Student: The target is the cold shock-like protein CspG: MSNSTTGLVKWFNEEKGFGFITQDNGGDDVFVHFRSITSDGFKTLAEGQKVSFEVEQGQKGLQAANVVAL
The starting binder is a nanobody: EVQLVESGGGLVQAGGSLRLFCAASGFRVSERLMAWLRQAPGKRREWVALIYVLGDTNYADSVKDRFTISRDNAKNTVSLQMNSLKPEDTAIYFCARYRRRRVDLWGQGTQVTVSS

The two are predicted to dock like this:
Amino acid sequence: MSNSTTGLVKWFNEEKGFGFITQDNGGDDVFVHFRSITSDGFKTLAEGQKVSFEVEQGQKGLQAANVVAL
Amino acid sequence: EVQLVESGGGLVQAGGSLRLFCAASGFRVSERLMAWLRQAPGKRREWVALIYVLGDTNYADSVKDRFTISRDNAKNTVSLQMNSLKPEDTAIYFCARYRRRRVDLWGQGTQVTVSS
Repeated sequence: MSNSTTGLVKWFNEEKGFGFITQDNGGDDVFVHFRSITSDGFKTLAEGQKVSFEVEQGQKGLQAANVVAL
Repeated sequence: EVQLVESGGGLVQAGGSLRLFCAASGFRVSERLMAWLRQAPGKRREWVALIYVLGDTNYADSVKDRFTISRDNAKNTVSLQMNSLKPEDTAIYFCARYRRRRVDLWGQGTQVTVSS
């Protein structure tokens, strides 16, 4: 079994370094910070990008961990 | 006129420190994603450090914990503090502005040479 899920990037502000993901299986939108993106180099995401990620309960709501662009 | 001007480069021995400065004109550094990149002899330009609009920073693994990017909004400058320098840090260092997932403005670069 996997704790990961998938979704589409709702929006990502590359200058501020954060955005939100819409989960494929429903549920609340999930906050994503650039530091959670696992790619090397410049960490950014595009609107509509398919991603896999883990959902964690953060201080201000759901947040993504181990975000991988698909 | 929109430009970036780097300064502070030079020759330094391994283990030493150097601080680079980038003066911006024609726009405010506080409103843009700003970066330092470098190009070593015979290699492609690589990213070094980023400072985001809200002040978050990100570093290449090779410089993490040794380099610090910072911004002075009043002086409209970006700085790179480089500590514990190694010969492999030898490169031309460029200040850059990111927009739309690419660098849209470069400085002329400042040479940093680290000798053993």
How does it sit?

Tutor: Numbering runs sequentially along each chain, not by an antibody scheme. All structures and binding changes here are computed predictions, not measurements. The binder's CDR1 and CDR3 meet the target's acidic loop residues E14 and E15, with a salt bridge from binder R32 to E15. CDR2 lies across target E15 to F18 and H33 to R35. Binder L33, L50 and Y98 touch the target's F42, in another loop, and framework W47 rests against neighboring G41.

Student: What does L33F/Y52F/L54S do in the first round?

Tutor: Predicted affinity falls. Binder L33 lay against target E15 and F42, Y52 against K16, G17 and F34, and L54 against K16 and F18. The variant cannot be placed reliably, so the added bulk, missing hydroxyl and shortened side chain all remain suspects. The starting design stays the running best.

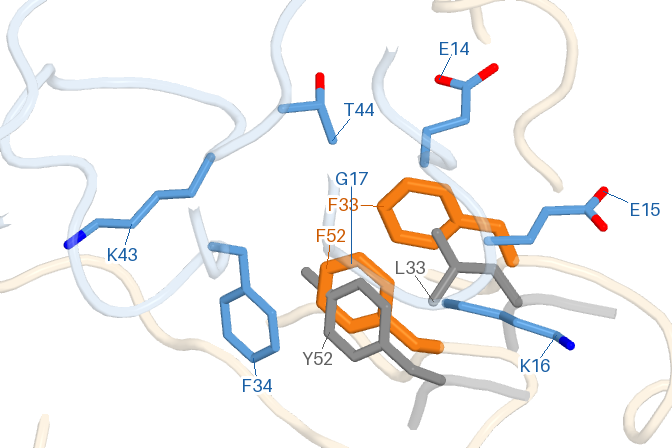
Y52F and L33F near target E15, G17 and F34, with old side chains gray, new ones orange and target residues blue. Each close-up shows one of several predicted models, with close polar atoms joined by dashes; a bond that most other predictions lack is treated as absent in the text.

Student: And L50F/R102I/D104F, across CDR2 and CDR3?

Tutor: That is predicted to strengthen binding greatly, and it becomes the running best. Binder F50 keeps the leucine's contact with target F42 and also reaches G41. R102 and D104 had no lasting contacts, whereas I102 and F104 both meet F42. Surrounding that ring with nonpolar side chains plausibly explains the gain, though this round cannot divide the credit.

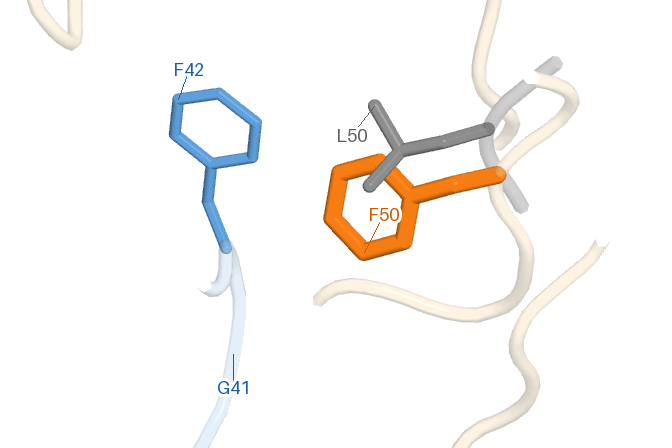
L50F beside target G41 and F42.

Student: What about F104I on that new design?

Tutor: It is computed to be strongly unfavorable. Binder F104 lay against target F42, but isoleucine makes no consistent contact. Being hydrophobic is apparently not enough, and the ring's reach or flat face may be needed. F104 stays.

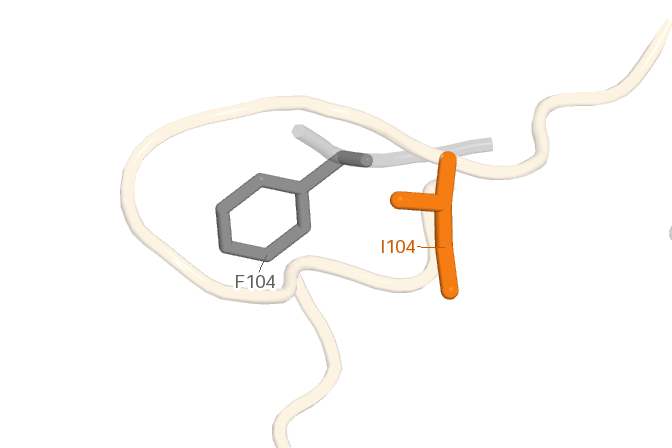
F104I, with the old binder laid onto the new pose.

Student: How does N58D in CDR2 fare?

Tutor: Predicted affinity rises. Binder D58 still touches target F34, as asparagine did, and adds a salt bridge to K43. Binder W47 also gains contact with F42. A negative charge at nearly unchanged size seems well suited to the nearby lysine, and N58D joins the running best.

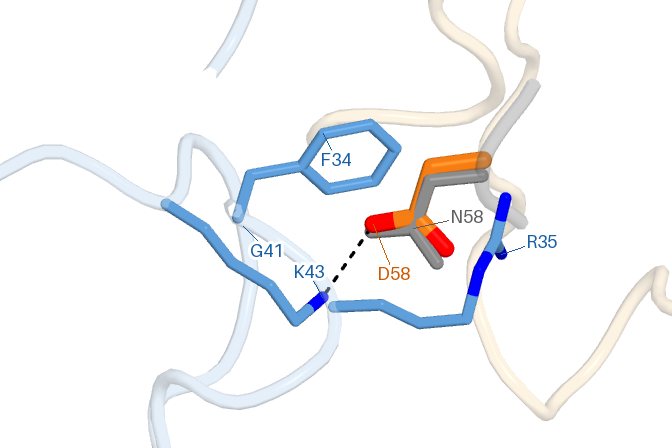
N58D among target F34, R35, G41 and K43.

Student: Then V53R/T57S/Y98K?

Tutor: The set is expected to hurt badly and is dropped. Binder V53 made a backbone hydrogen bond with target E15, T57 made one to R35, and Y98 touched E14, E15 and F42. No dependable pose emerges to show what replaces them. Adding positive charge near an acidic loop evidently guarantees nothing.

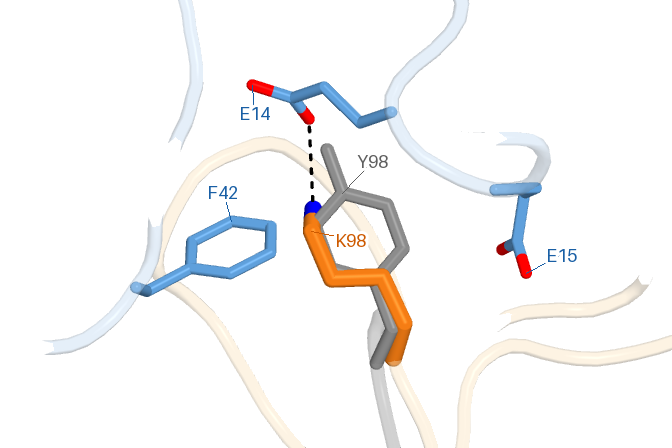
Y98K with target E14, E15 and F42.

Student: What happens with R101G in CDR3?

Tutor: Predicted affinity falls steeply, so the arginine stays. Binder R101 only grazed target E14 and F42, and glycine has no stable contact, which hardly explains so large a loss. Elsewhere, though, the R32 salt bridge to E15 disappears, as do the contacts of W47 with F42 and F50 with G41. Glycine may loosen CDR3 and shift the fit.

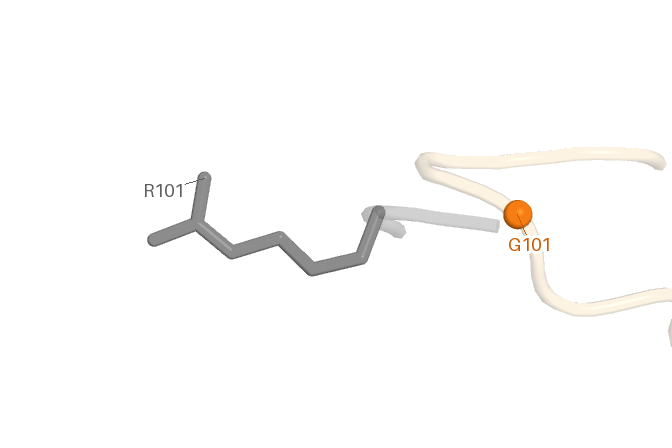
R101G, with the old binder superposed on the new pose.

Student: And Y52R in CDR2?

Tutor: It is predicted to be very damaging and is not kept. Like the tyrosine, binder R52 touches target G17 and F34, and it adds contact with F42 and hydrogen bonds to the backbone of E14 and K43. But W47 loses F42, F50 loses G41, and D56 loses its hydrogen bond to H33. The arginine seems to win its contacts by disturbing its neighbors.

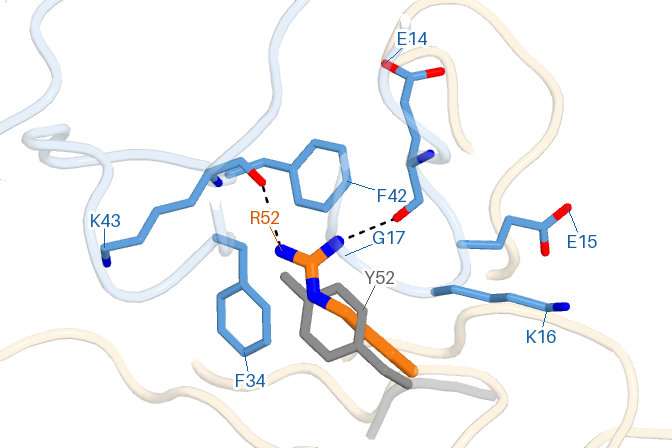
Y52R among target E14, G17, F34, F42 and K43.

Student: What does R32S do in CDR1?

Tutor: It is predicted to weaken binding. Binder R32 lay along target E15 and formed a salt bridge with it, while serine merely brushes that glutamate. Length and positive charge probably both matter, and the running best keeps R32.

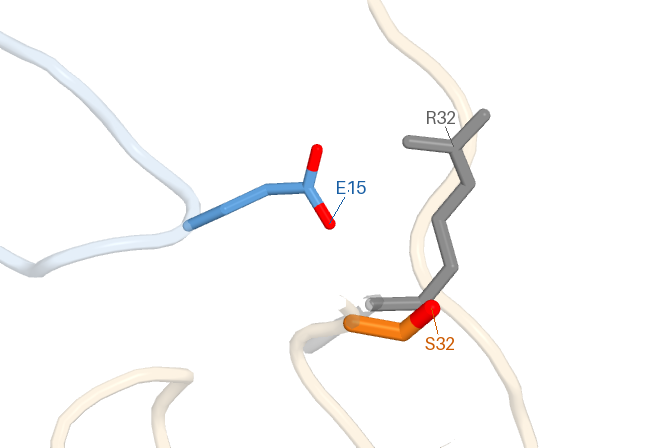
R32S beside target E15.

Student: How about Y98H in CDR3?

Tutor: That is expected to help, and it is carried forward. Binder H98 touches target E14, E15 and F42 just as tyrosine did, so the contacts don't explain the gain. A smaller polar ring might fit more comfortably between the glutamates and the phenylalanine.

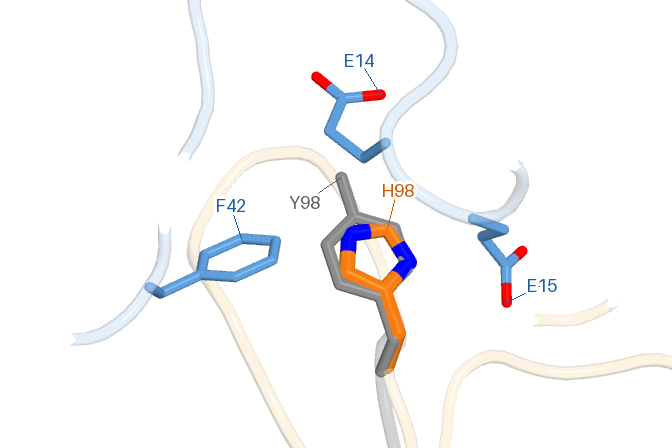
Y98H alongside target E14, E15 and F42.

Student: What comes of L33K/D56V/I102W?

Tutor: Predicted affinity drops sharply. Binder K33 gains a hydrogen bond to the backbone of target E14 but gives up the leucine's contact with F42. V56 still touches F34 but cannot hydrogen bond to H33. W102 lies against F42, which I102 by now only skims, while W47 and F50 both lose G41. The losses seem to outweigh the gains, though no single substitution can be blamed. None is kept.

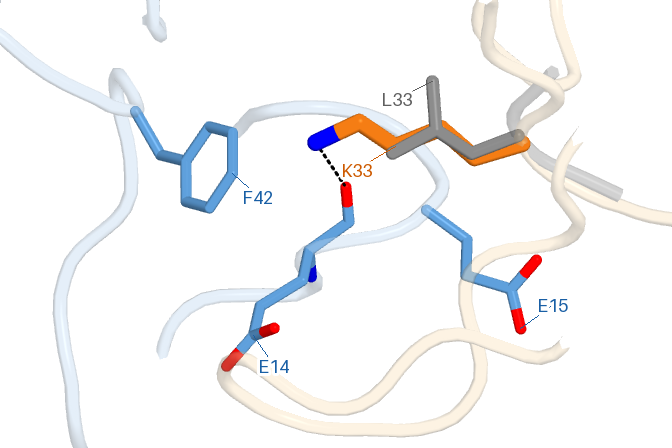
L33K near target E14, E15 and F42.

Student: And R32Q/Y52D/I102T?

Tutor: The combination is computed to be highly unfavorable and is set aside. It removes the binder charge that paired with target E15, the ring covering G17 and F34, and a nonpolar side chain at the edge of F42. The resulting pose is too uncertain to read for new contacts.

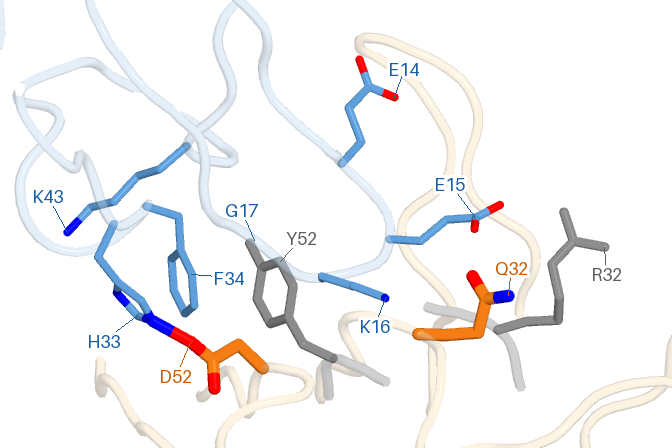
Y52D and R32Q near target E15, G17 and F34.

Student: What does F104P do?

Tutor: It is predicted to weaken binding considerably. Proline loses binder F104's contact with target F42, and W47 also slips off F42 while H98 leaves E15. Proline may distort the backbone, but it shares with isoleucine the lack of an aromatic ring. The running best is unchanged.

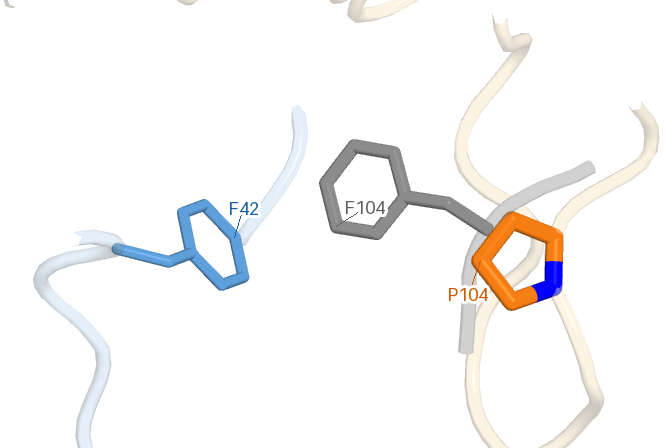
F104P with target F42.

Student: How does F50V/Y52E/T57Q turn out?

Tutor: Predicted affinity falls a long way, and the set is discarded. Binder F50 covered target G41 and F42, Y52 covered G17 and F34, and T57 made a backbone hydrogen bond to R35. Losing both rings could strip much of the nonpolar surface, but without a trustworthy pose that remains a guess.

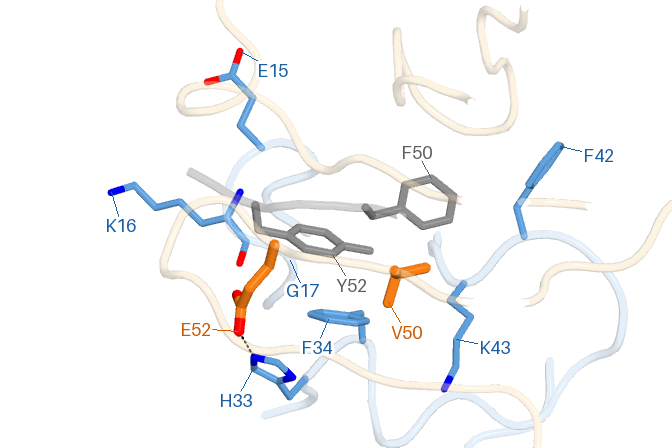
Y52E and F50V near target G17, F34 and F42.

Student: And F104D, which restores the starting residue?

Tutor: It is expected to hurt severely. Binder D104 makes no lasting contact where the ring met target F42. W47 loses F42 too, F50 loses G41, and L33 loses a backbone hydrogen bond to E15. Since only this position changes, D104F probably supplied an important part of the gain in round two. F104 remains.

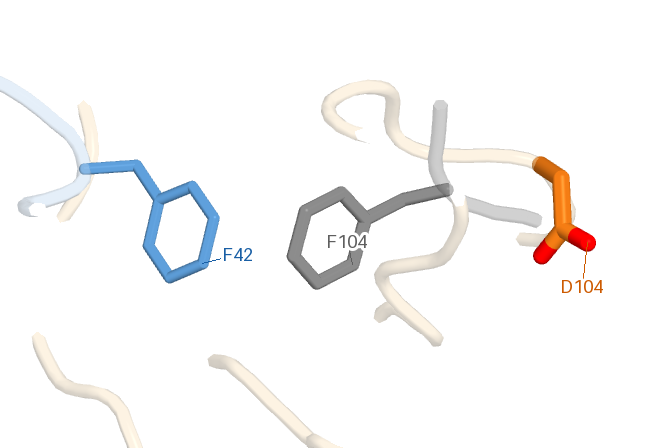
F104D with target F42.

Student: What about L33Y/D56N/R101Y?

Tutor: Together they are predicted to be very damaging, and the running best stands. Binder L33 fitted against target E15 and F42, D56 hydrogen bonded to H33, and R101 lightly touched E14 and F42. The variant finds no convincing placement, so crowding at position 33 cannot be separated from the loss of either charge.

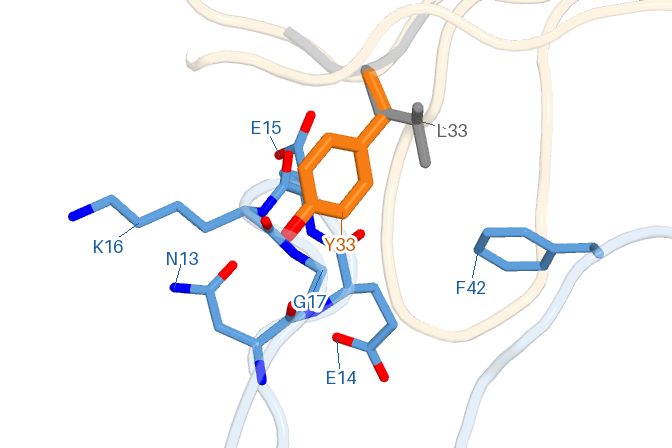
L33Y near target E14, E15 and F42, with the variant laid onto the earlier design's pose.

Student: How does D56Y fare alone?

Tutor: Predicted affinity falls. Binder Y56 rests against target H33 and F34, but the aspartate's hydrogen bond to H33 is gone. Ring contact seems a poor replacement for that polar interaction, so D56 stays.

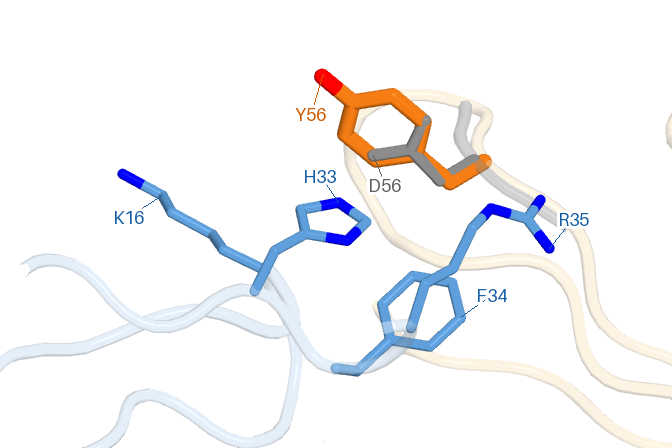
D56Y beside target H33, F34 and R35.

Student: And D56E?

Tutor: It is predicted to be tolerated, with essentially no change. Binder E56 preserves both the hydrogen bond to target H33 and the contact with F34. The carboxylate appears to matter more than the exact length. With nothing gained, the running best keeps D56.

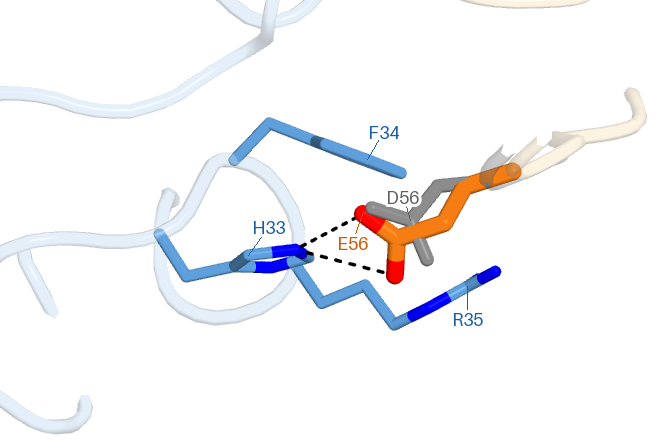
D56E beside target H33, F34 and R35.

Student: What does L33K/Y52S/D58W do?

Tutor: It is computed to be deeply unfavorable and is not adopted. The binder gives up the leucine against target E15 and F42, the ring against G17 and F34, and the charge that paired with K43. No reliable pose remains to show which loss matters most.

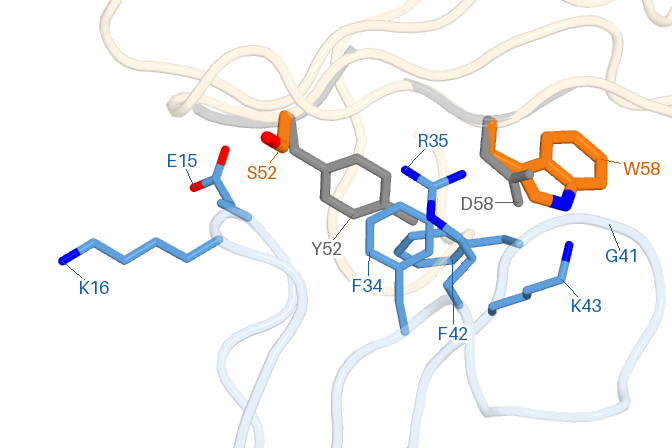
Y52S and D58W near target F34, R35 and K43, with the variant laid onto the earlier design's pose.

Student: Which design is best overall?

Tutor: The one carrying L50F/N58D/Y98H/R102I/D104F. Its predicted affinity is far above that of the start, and its interface is modelled with confidence.
Its sequence is: EVQLVESGGGLVQAGGSLRLFCAASGFRVSERLMAWLRQAPGKRREWVAFIYVLGDTDYADSVKDRFTISRDNAKNTVSLQMNSLKPEDTAIYFCARHRRRIVFLWGQGTQVTVSS

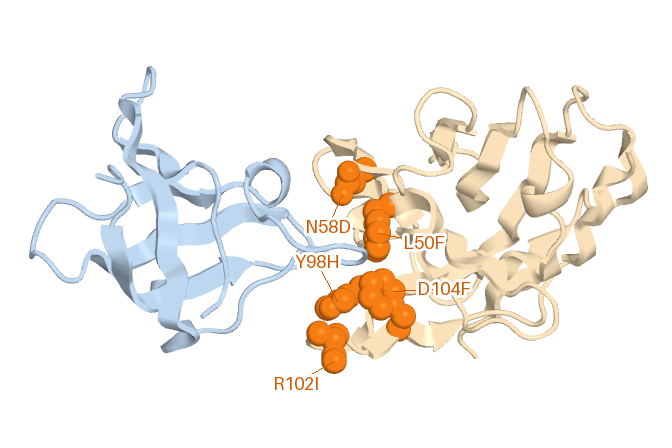
The whole final complex, with the target pale blue, the binder pale orange and side chains that differ from the start as orange spheres.

Student: So what does this target want from a binder?

Tutor: The predictions favor a largely nonpolar, aromatic cradle for target F42, formed by binder L33, W47, F50, H98 and F104. Position 104 has the clearest preference, with phenylalanine well ahead of isoleucine, proline and aspartate. At 98, histidine does better than tyrosine. Binder Y52 supplies another ring over target G17 and F34.

Around that core, they favor matched polar partners: binder R32 for target E15, aspartate at 58 for K43, and aspartate or glutamate at 56 for H33. Binder L33 and V53 hold E15 through backbone hydrogen bonds, and T57 does likewise with R35.

They argue against arginine at 52, serine at 32, tyrosine at 56, and glycine at 101, even though R101 hardly touches the target. Replacing L33 never comes out ahead, but it is only tried alongside other substitutions. Above all, they disfavor changes that pull the binder's aromatic side chains away from target G41 and F42, even when new hydrogen bonds appear elsewhere.